A minibinder against an Exidia glandulosa cysteine proteinase

The target is a cysteine proteinase from Exidia glandulosa HHB12029, possibly one domain of it.

Target sequence: MLNEEIVYGGLCALASVYPTHVPEFAFFTTYDHTTWHDSRSVRSIWKRVRSTSFWARHVILVPIHDVNHWMLAIVRPQEARIDILDSLADDKLWEEHAKHTADMMTALLHEAEAIHDIQLNIPTPWVAAPLEVDALQTSNYRDCGVWVLVVAAALLKGKQSTGLSDDEIPAFRRFLYHAIATLGSST

Starting binder sequence: MSKEDIFKFAKILVLSILDFFDAKSEEDFDKVVKKAKEKFKGFLKELKKLGVKVGEDFSEFLKQ

Backbone model:
Amino acid sequence: MLNEEIVYGGLCALASVYPTHVPEFAFFTTYDHTTWHDSRSVRSIWKRVRSTSFWARHVILVPIHDVNHWMLAIVRPQEARIDILDSLADDKLWEEHAKHTADMMTALLHEAEAIHDIQLNIPTPWVAAPLEVDALQTSNYRDCGVWVLVVAAALLKGKQSTGLSDDEIPAFRRFLYHAIATLGSST
Amino acid sequence: MSKEDIFKFAKILVLSILDFFDAKSEEDFDKVVKKAKEKFKGFLKELKKLGVKVGEDFSEFLKQ
Repeated sequence: MLNEEIVYGGLCALASVYPTHVPEFAFFTTYDHTTWHDSRSVRSIWKRVRSTSFWARHVILVPIHDVNHWMLAIVRPQEARIDILDSLADDKLWEEHAKHTADMMTALLHEAEAIHDIQLNIPTPWVAAPLEVDALQTSNYRDCGVWVLVVAAALLKGKQSTGLSDDEIPAFRRFLYHAIATLGSST
Repeated sequence: MSKEDIFKFAKILVLSILDFFDAKSEEDFDKVVKKAKEKFKGFLKELKKLGVKVGEDFSEFLKQ
């Protein structure tokens, strides 16, 4: 399983490789969702994410780390839409995380409006759904961080989901899984 | 691993994922896998010089 720093570093690396597409995306840190869950501290999260100008972006990527499990919230504020990637496909987890993400995003967008004296006109209420996953995404906890990075990369390439199928190159997938799982288990 | 080592690993991983999405044929996919293995082998040699342990499964996969 990837640790928080590898997942965050991977998302930062994606942002650095696609500068023309980064203006459409804001990448939150791997700590923001946890901060909201633990304390509801808008100020703490704002300090970390304000440099992304997330209120002006089309897509906001919010990594979620919940006890050895990685998920990704894909927020489209102009559509008031949140999609939750959960590689384990647990139907019960995505709704709770979507609700927490919506609450956090509402609070942060209100902060942006107050600080910058603007109106964003977000078309609430939020509509949330699970992101459809491939059959190969039903693997164990060791692969969940990989799928966050794969989906983020696919979105930067203009895809709507992973874009992966059973008939794509299994050797490359196996290589990525082994690299991530093995290194993540090292100390 | 230092934060710098973690970010280097993450960058190699991400660049390999991006190359995978650009591949259009089985030949291209094979080239992407070989390129990724070479980058990781070089990176792991540097980690071993610094005394960082690497999982045996990953090392064995890279040798294939």

All structures and effects on binding described here are inferred by computation, not observed.

The first variant, L18→F + V33→I, is predicted to bind worse than the starting design, which remains the incumbent. Binder L18, in the first helix, rests against target L14, V17, Y18, A153 and K157, while V33, in the second, has no stable contact. The variant yields no reliable pose, so neither larger side chain can be singled out.

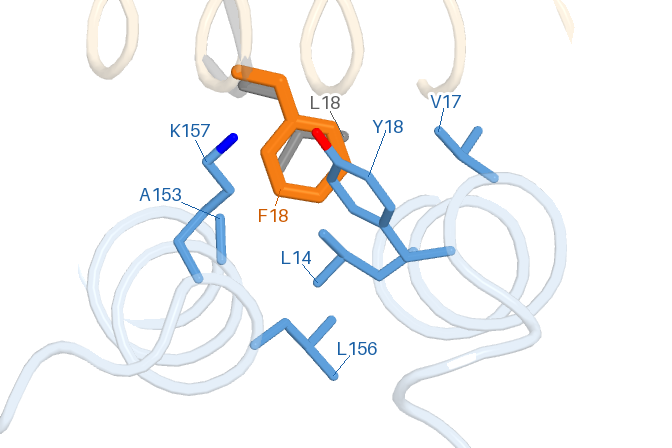
L18→F beside target L14, V17, Y18, A153, L156 and K157, with the old side chain gray, the new one orange and target residues blue. The close-ups each come from a single predicted structure, whose polar contacts are dashed; the discussion ignores those that don't recur across predictions.

With F9→Y + F21→L + K53→N, the modelled interface improves, and this variant becomes the incumbent. In the first helix, the added hydroxyl of Y9 forms a hydrogen bond to the backbone of target A179. L21 keeps target A153, A154 and L164 and gains K157, while giving up V150, K159 and T162. The loop residue at 53 loses only a faint contact. The hydrogen bond and the smaller residue at 21 are both plausible contributors.

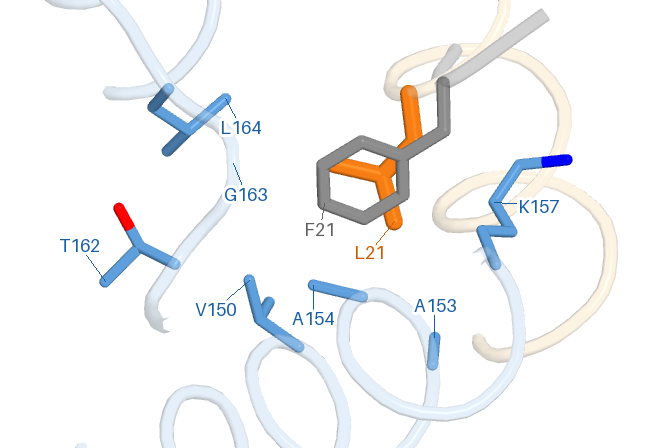
F21→L among target V150, A153, A154, K157, T162 and L164.

V14→A + V33→I is predicted to improve binding and is carried forward. Binder A14 still meets target G10 and L14 but releases A13, and I33 reaches target R174 and F175, which valine did not steadily touch. Binder I17 and F40 also gain contacts. A smaller residue facing a glycine may let the first helix settle closer, while the longer isoleucine may fill a gap.

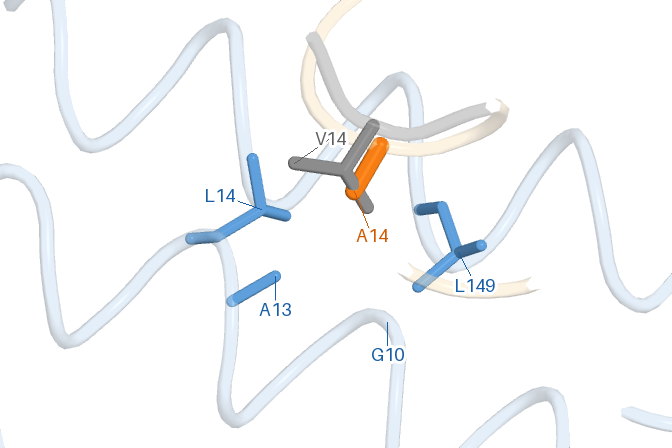
V14→A near target G10, A13, L14 and L149.

The predicted effect of L21→Y + V54→F is strongly negative, and the incumbent stays. Y21 retains most of leucine's neighbors and adds a hydrogen bond to the backbone of target T162. F54, in a binder loop, merely grazes target S185, and binder L13 loses target F175. These contacts do not account for so large a setback, though the ring at 21 may be too bulky.

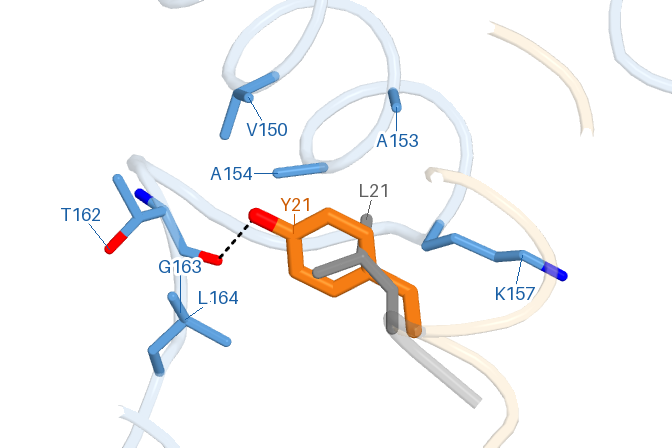
L21→Y among target A153, A154, K157, T162, G163 and L164.

I17→A + F29→D is predicted to impair binding severely and is dropped. Binder I17 lies against the hydrophobic target residues L149, V150 and F175, and F29, in the second helix, against target E168 and A171. No dependable pose emerges. Alanine could leave a cavity, and aspartate could be repelled by the target glutamate.

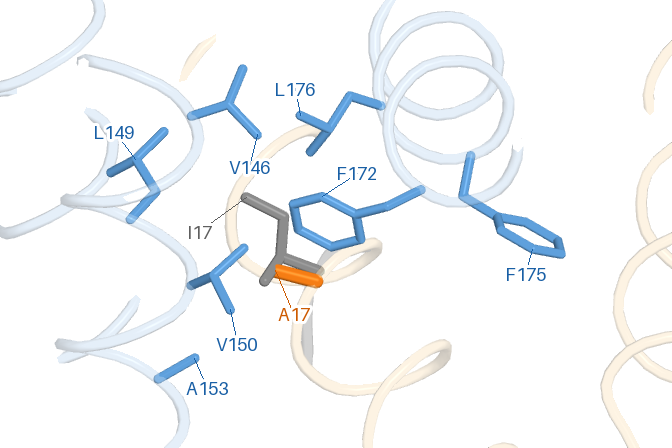
I17→A facing target L149, V150, F172, F175 and L176.

For F7→L + L15→I + L21→Y, the modelled interface deteriorates sharply, leaving the incumbent in place. In the first helix, F7 covers target G9 and L15 brushes target V17, while L21 sits against target A153, A154, K157, G163 and L164. The new pose is too uncertain to interpret. Tyrosine at 21 again accompanies a large loss, though again with other mutations.

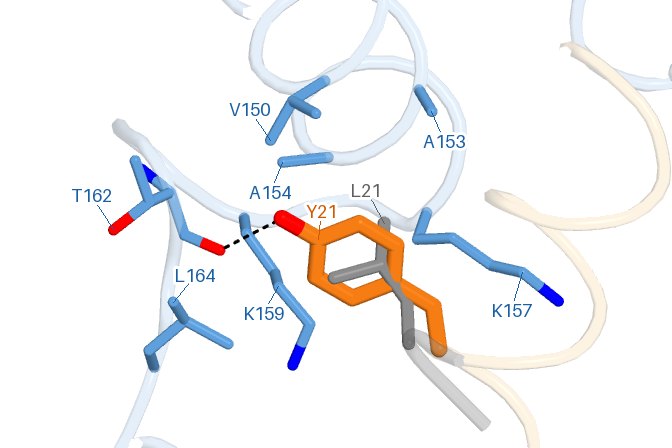
L21→Y near target A153, A154, K157, T162 and L164.

A10→L + L18→F is predicted to bind better and takes over as incumbent. F18 keeps leucine's partners and adds target Y18 and L156, a broad hydrophobic surface suited to a ring. Binder L10 lies over target G9 and G10, and the pose shifts, moving binder F7 onto target C12 and A13. The same mutation at 18 was in the first, rejected variant, so its value probably depends on the surrounding binder residues.

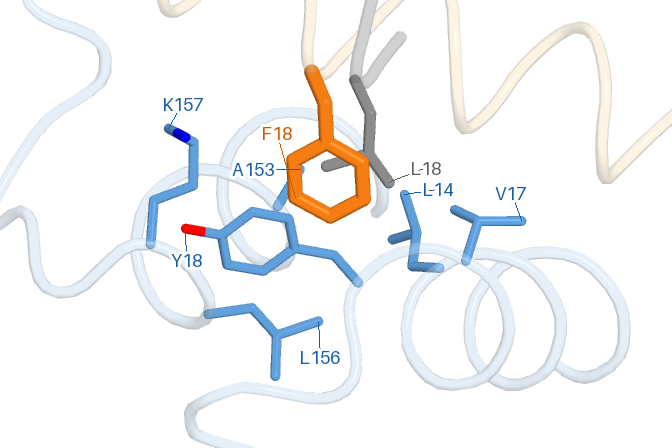
L18→F against target L14, V17, Y18, A153, L156 and K157.

L21→F + F29→L is predicted to be very harmful and is not kept. F21 gains target V150 and L164 but loses K157, T162 and the backbone hydrogen bond that L21 now makes to target K159. Binder L29 touches target E168 just as phenylalanine did. The visible change is thus at 21, where a ring may prevent the binder's backbone from approaching the target loop.

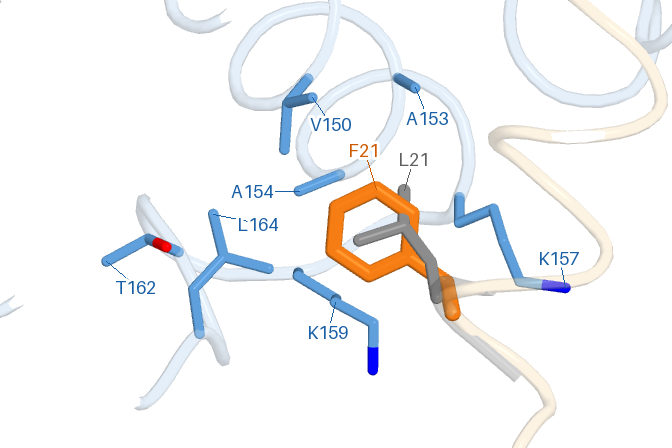
L21→F among target V150, A153, A154, K157, K159, T162 and L164.

F7→M + K11→Q + D22→L has a large negative predicted effect, so the incumbent holds. Along the first helix, F7 rests on target C12 and A13, K11 on target V17, and D22 forms a salt bridge with target K157. The variant cannot be placed with confidence. Leucine cannot preserve the charge pair, which is one possible cause alongside the loss of the ring at 7.

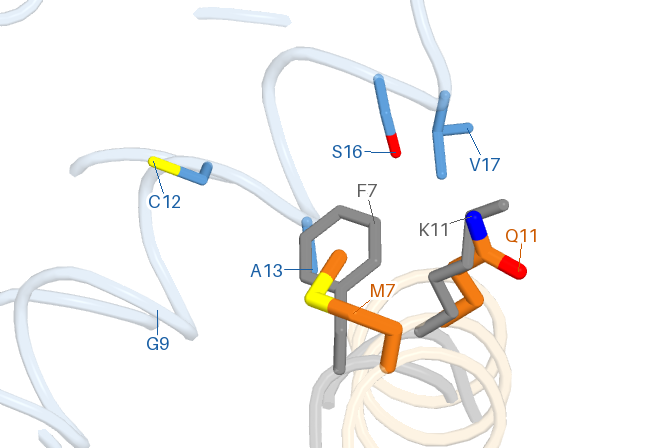
F7→M and K11→Q beside target G9, C12, A13, S16 and V17.

L15→T + S16→A + K45→D is predicted to be helpful and becomes the incumbent. Binder T15 touches target V17 more lightly than leucine did, binder A16 keeps target F175, and position 45, in the second helix, still has no steady partner. Binder K11 gains target A13, and binder A14 gains target V17. Alanine favors helices and suits an aromatic neighbor, but these modest changes leave the cause unclear.

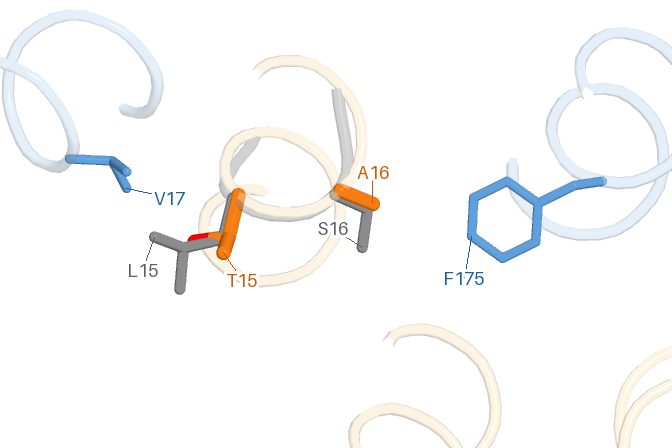
L15→T and S16→A with target V17 and F175.

F29→Y + D57→R is predicted to impair binding and is set aside. Y29 forms a hydrogen bond to target E168 but loses target L164. Position 57, in the third helix, has no stable contact either way, although its neighbor F58 moves from target H178 and A179 to T182 and L183. A hydrogen bond that competes with water may not repay the lost hydrophobic packing.

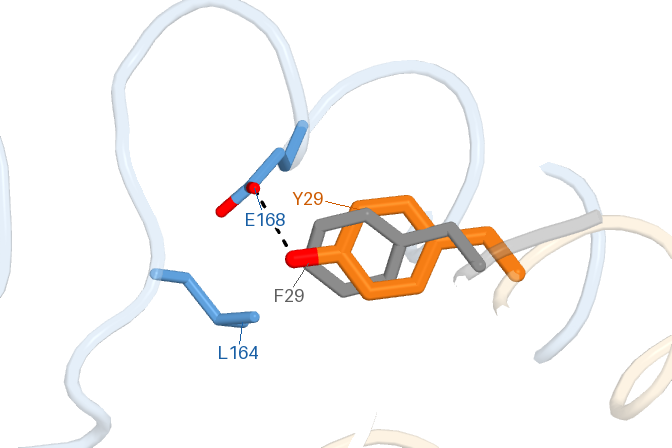
F29→Y beside target L164 and E168.

The modelled interface deteriorates greatly with F18→L + F20→V + F40→Y, and the incumbent is retained. Binder L18 loses target V17 and L156. V20 still touches target F172 and F175, and Y40, in the second helix, still touches F175. The pose shifts, and binder Y9 loses target A179, hydrogen bond included, as well as T182. Shrinking two hydrophobic residues may unseat the first helix, although the hydroxyl at 40 could also contribute.

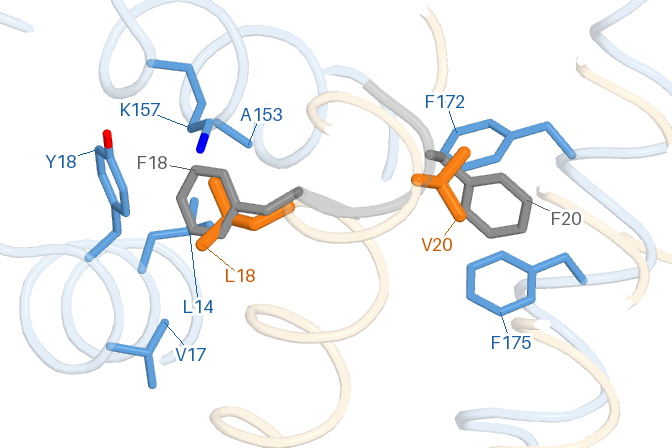
F18→L and F20→V with target L14, V17, Y18, A153, K157, F172 and F175.

M1→Y + T15→W + F18→M is predicted to bind much worse and is discarded. At the binder's terminus, Y1 reaches target T182 and S186. Binder W15 settles against target V17, while M18 loses that residue and keeps the ring's other partners. The added contacts bring no net benefit, perhaps because flexible methionine fills the site less well or tryptophan crowds its edge.

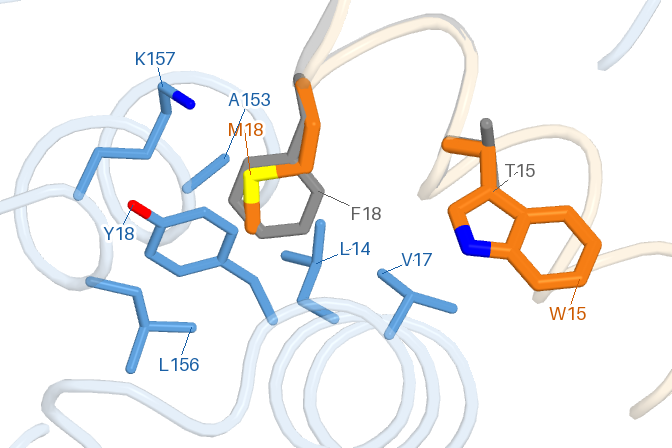
T15→W and F18→M near target L14, V17, Y18, A153, L156 and K157.

For A36→E + V54→K, the predicted effect is strongly negative, and the incumbent stands. E36, in the second helix, meets target F175 as alanine did, while K54 loses valine's contact with target T182. The pose shifts, again costing binder Y9 its hydrogen bond and its packing with target A179 and T182. Both mutations put charges where nonpolar side chains met the target, which probably disrupts the fit.

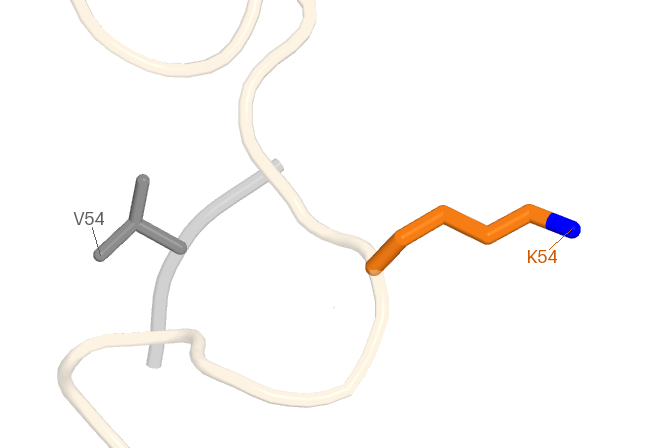
V54→K, with the old binder laid onto the new pose and no target residue close enough to be drawn.

L13→I + F40→M is predicted to improve binding and is adopted. Binder L13 only skims target L176 and A179, whereas I13 rests against A179 and I180. M40 keeps target F175. Binder M1 and I6 gain target L183, and F7 gains target S16, though binder Y9, L10 and F58 each lose a contact. Isoleucine's branching near the backbone may fit this surface better, but its share cannot be separated from methionine's.

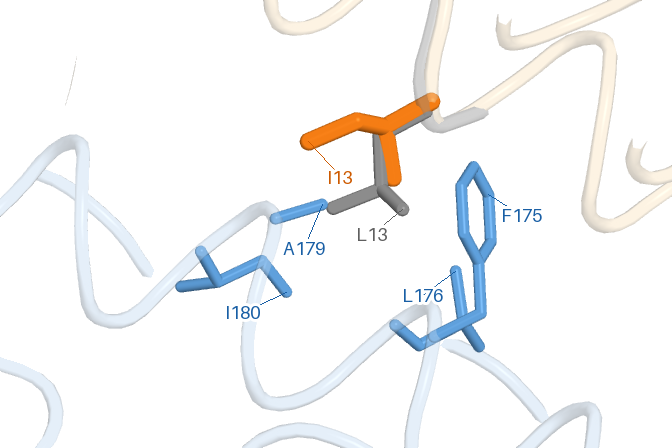
L13→I near target F175, L176, A179 and I180.

This last incumbent is the best design overall and is predicted to bind far better than the start, with a confidently modelled interface. It carries F9→Y + A10→L + L13→I + V14→A + L15→T + S16→A + L18→F + F21→L + V33→I + F40→M + K45→D + K53→N.

Final binder sequence: MSKEDIFKYLKIIATAIFDFLDAKSEEDFDKVIKKAKEKMKGFLDELKKLGVNVGEDFSEFLKQ

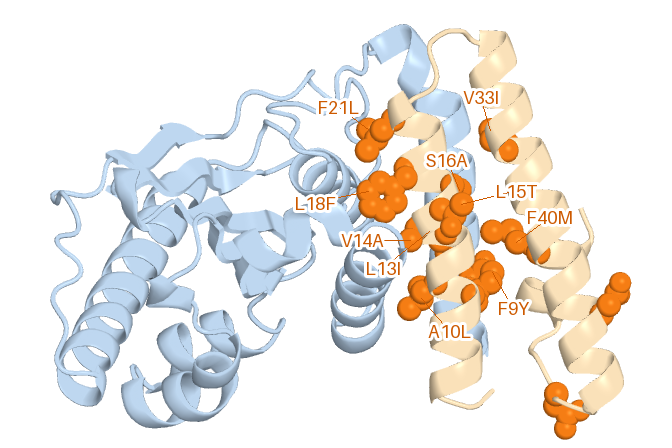
The final complex, with the target pale blue, the binder pale orange and side chains that differ from the start as orange spheres.

The predictions favor a largely hydrophobic first helix with closely matched side-chain sizes, though no mutation was tested alone. Binder position 18 suits phenylalanine against target L14, V17, Y18 and L156 once its surroundings fit, while 21 favors leucine over an aromatic ring near target A153 and A154. Binder 14 favors a small residue, and 10, 13, 17 and 20 favor substantial nonpolar ones. Binder F7 covers target C12 and A13. Two polar side chains appear worth keeping: Y9 for the backbone of target A179, and D22 for target K157.

On the other helices, the models favor nonpolar residues at 33, 36 and 40 around target F175, with F58 and F61 against the same target helix. They disfavor variants that put charges at binder 29, 36 or 54, shrink 17, 18 or 20, or trade close packing for an extra hydrogen bond.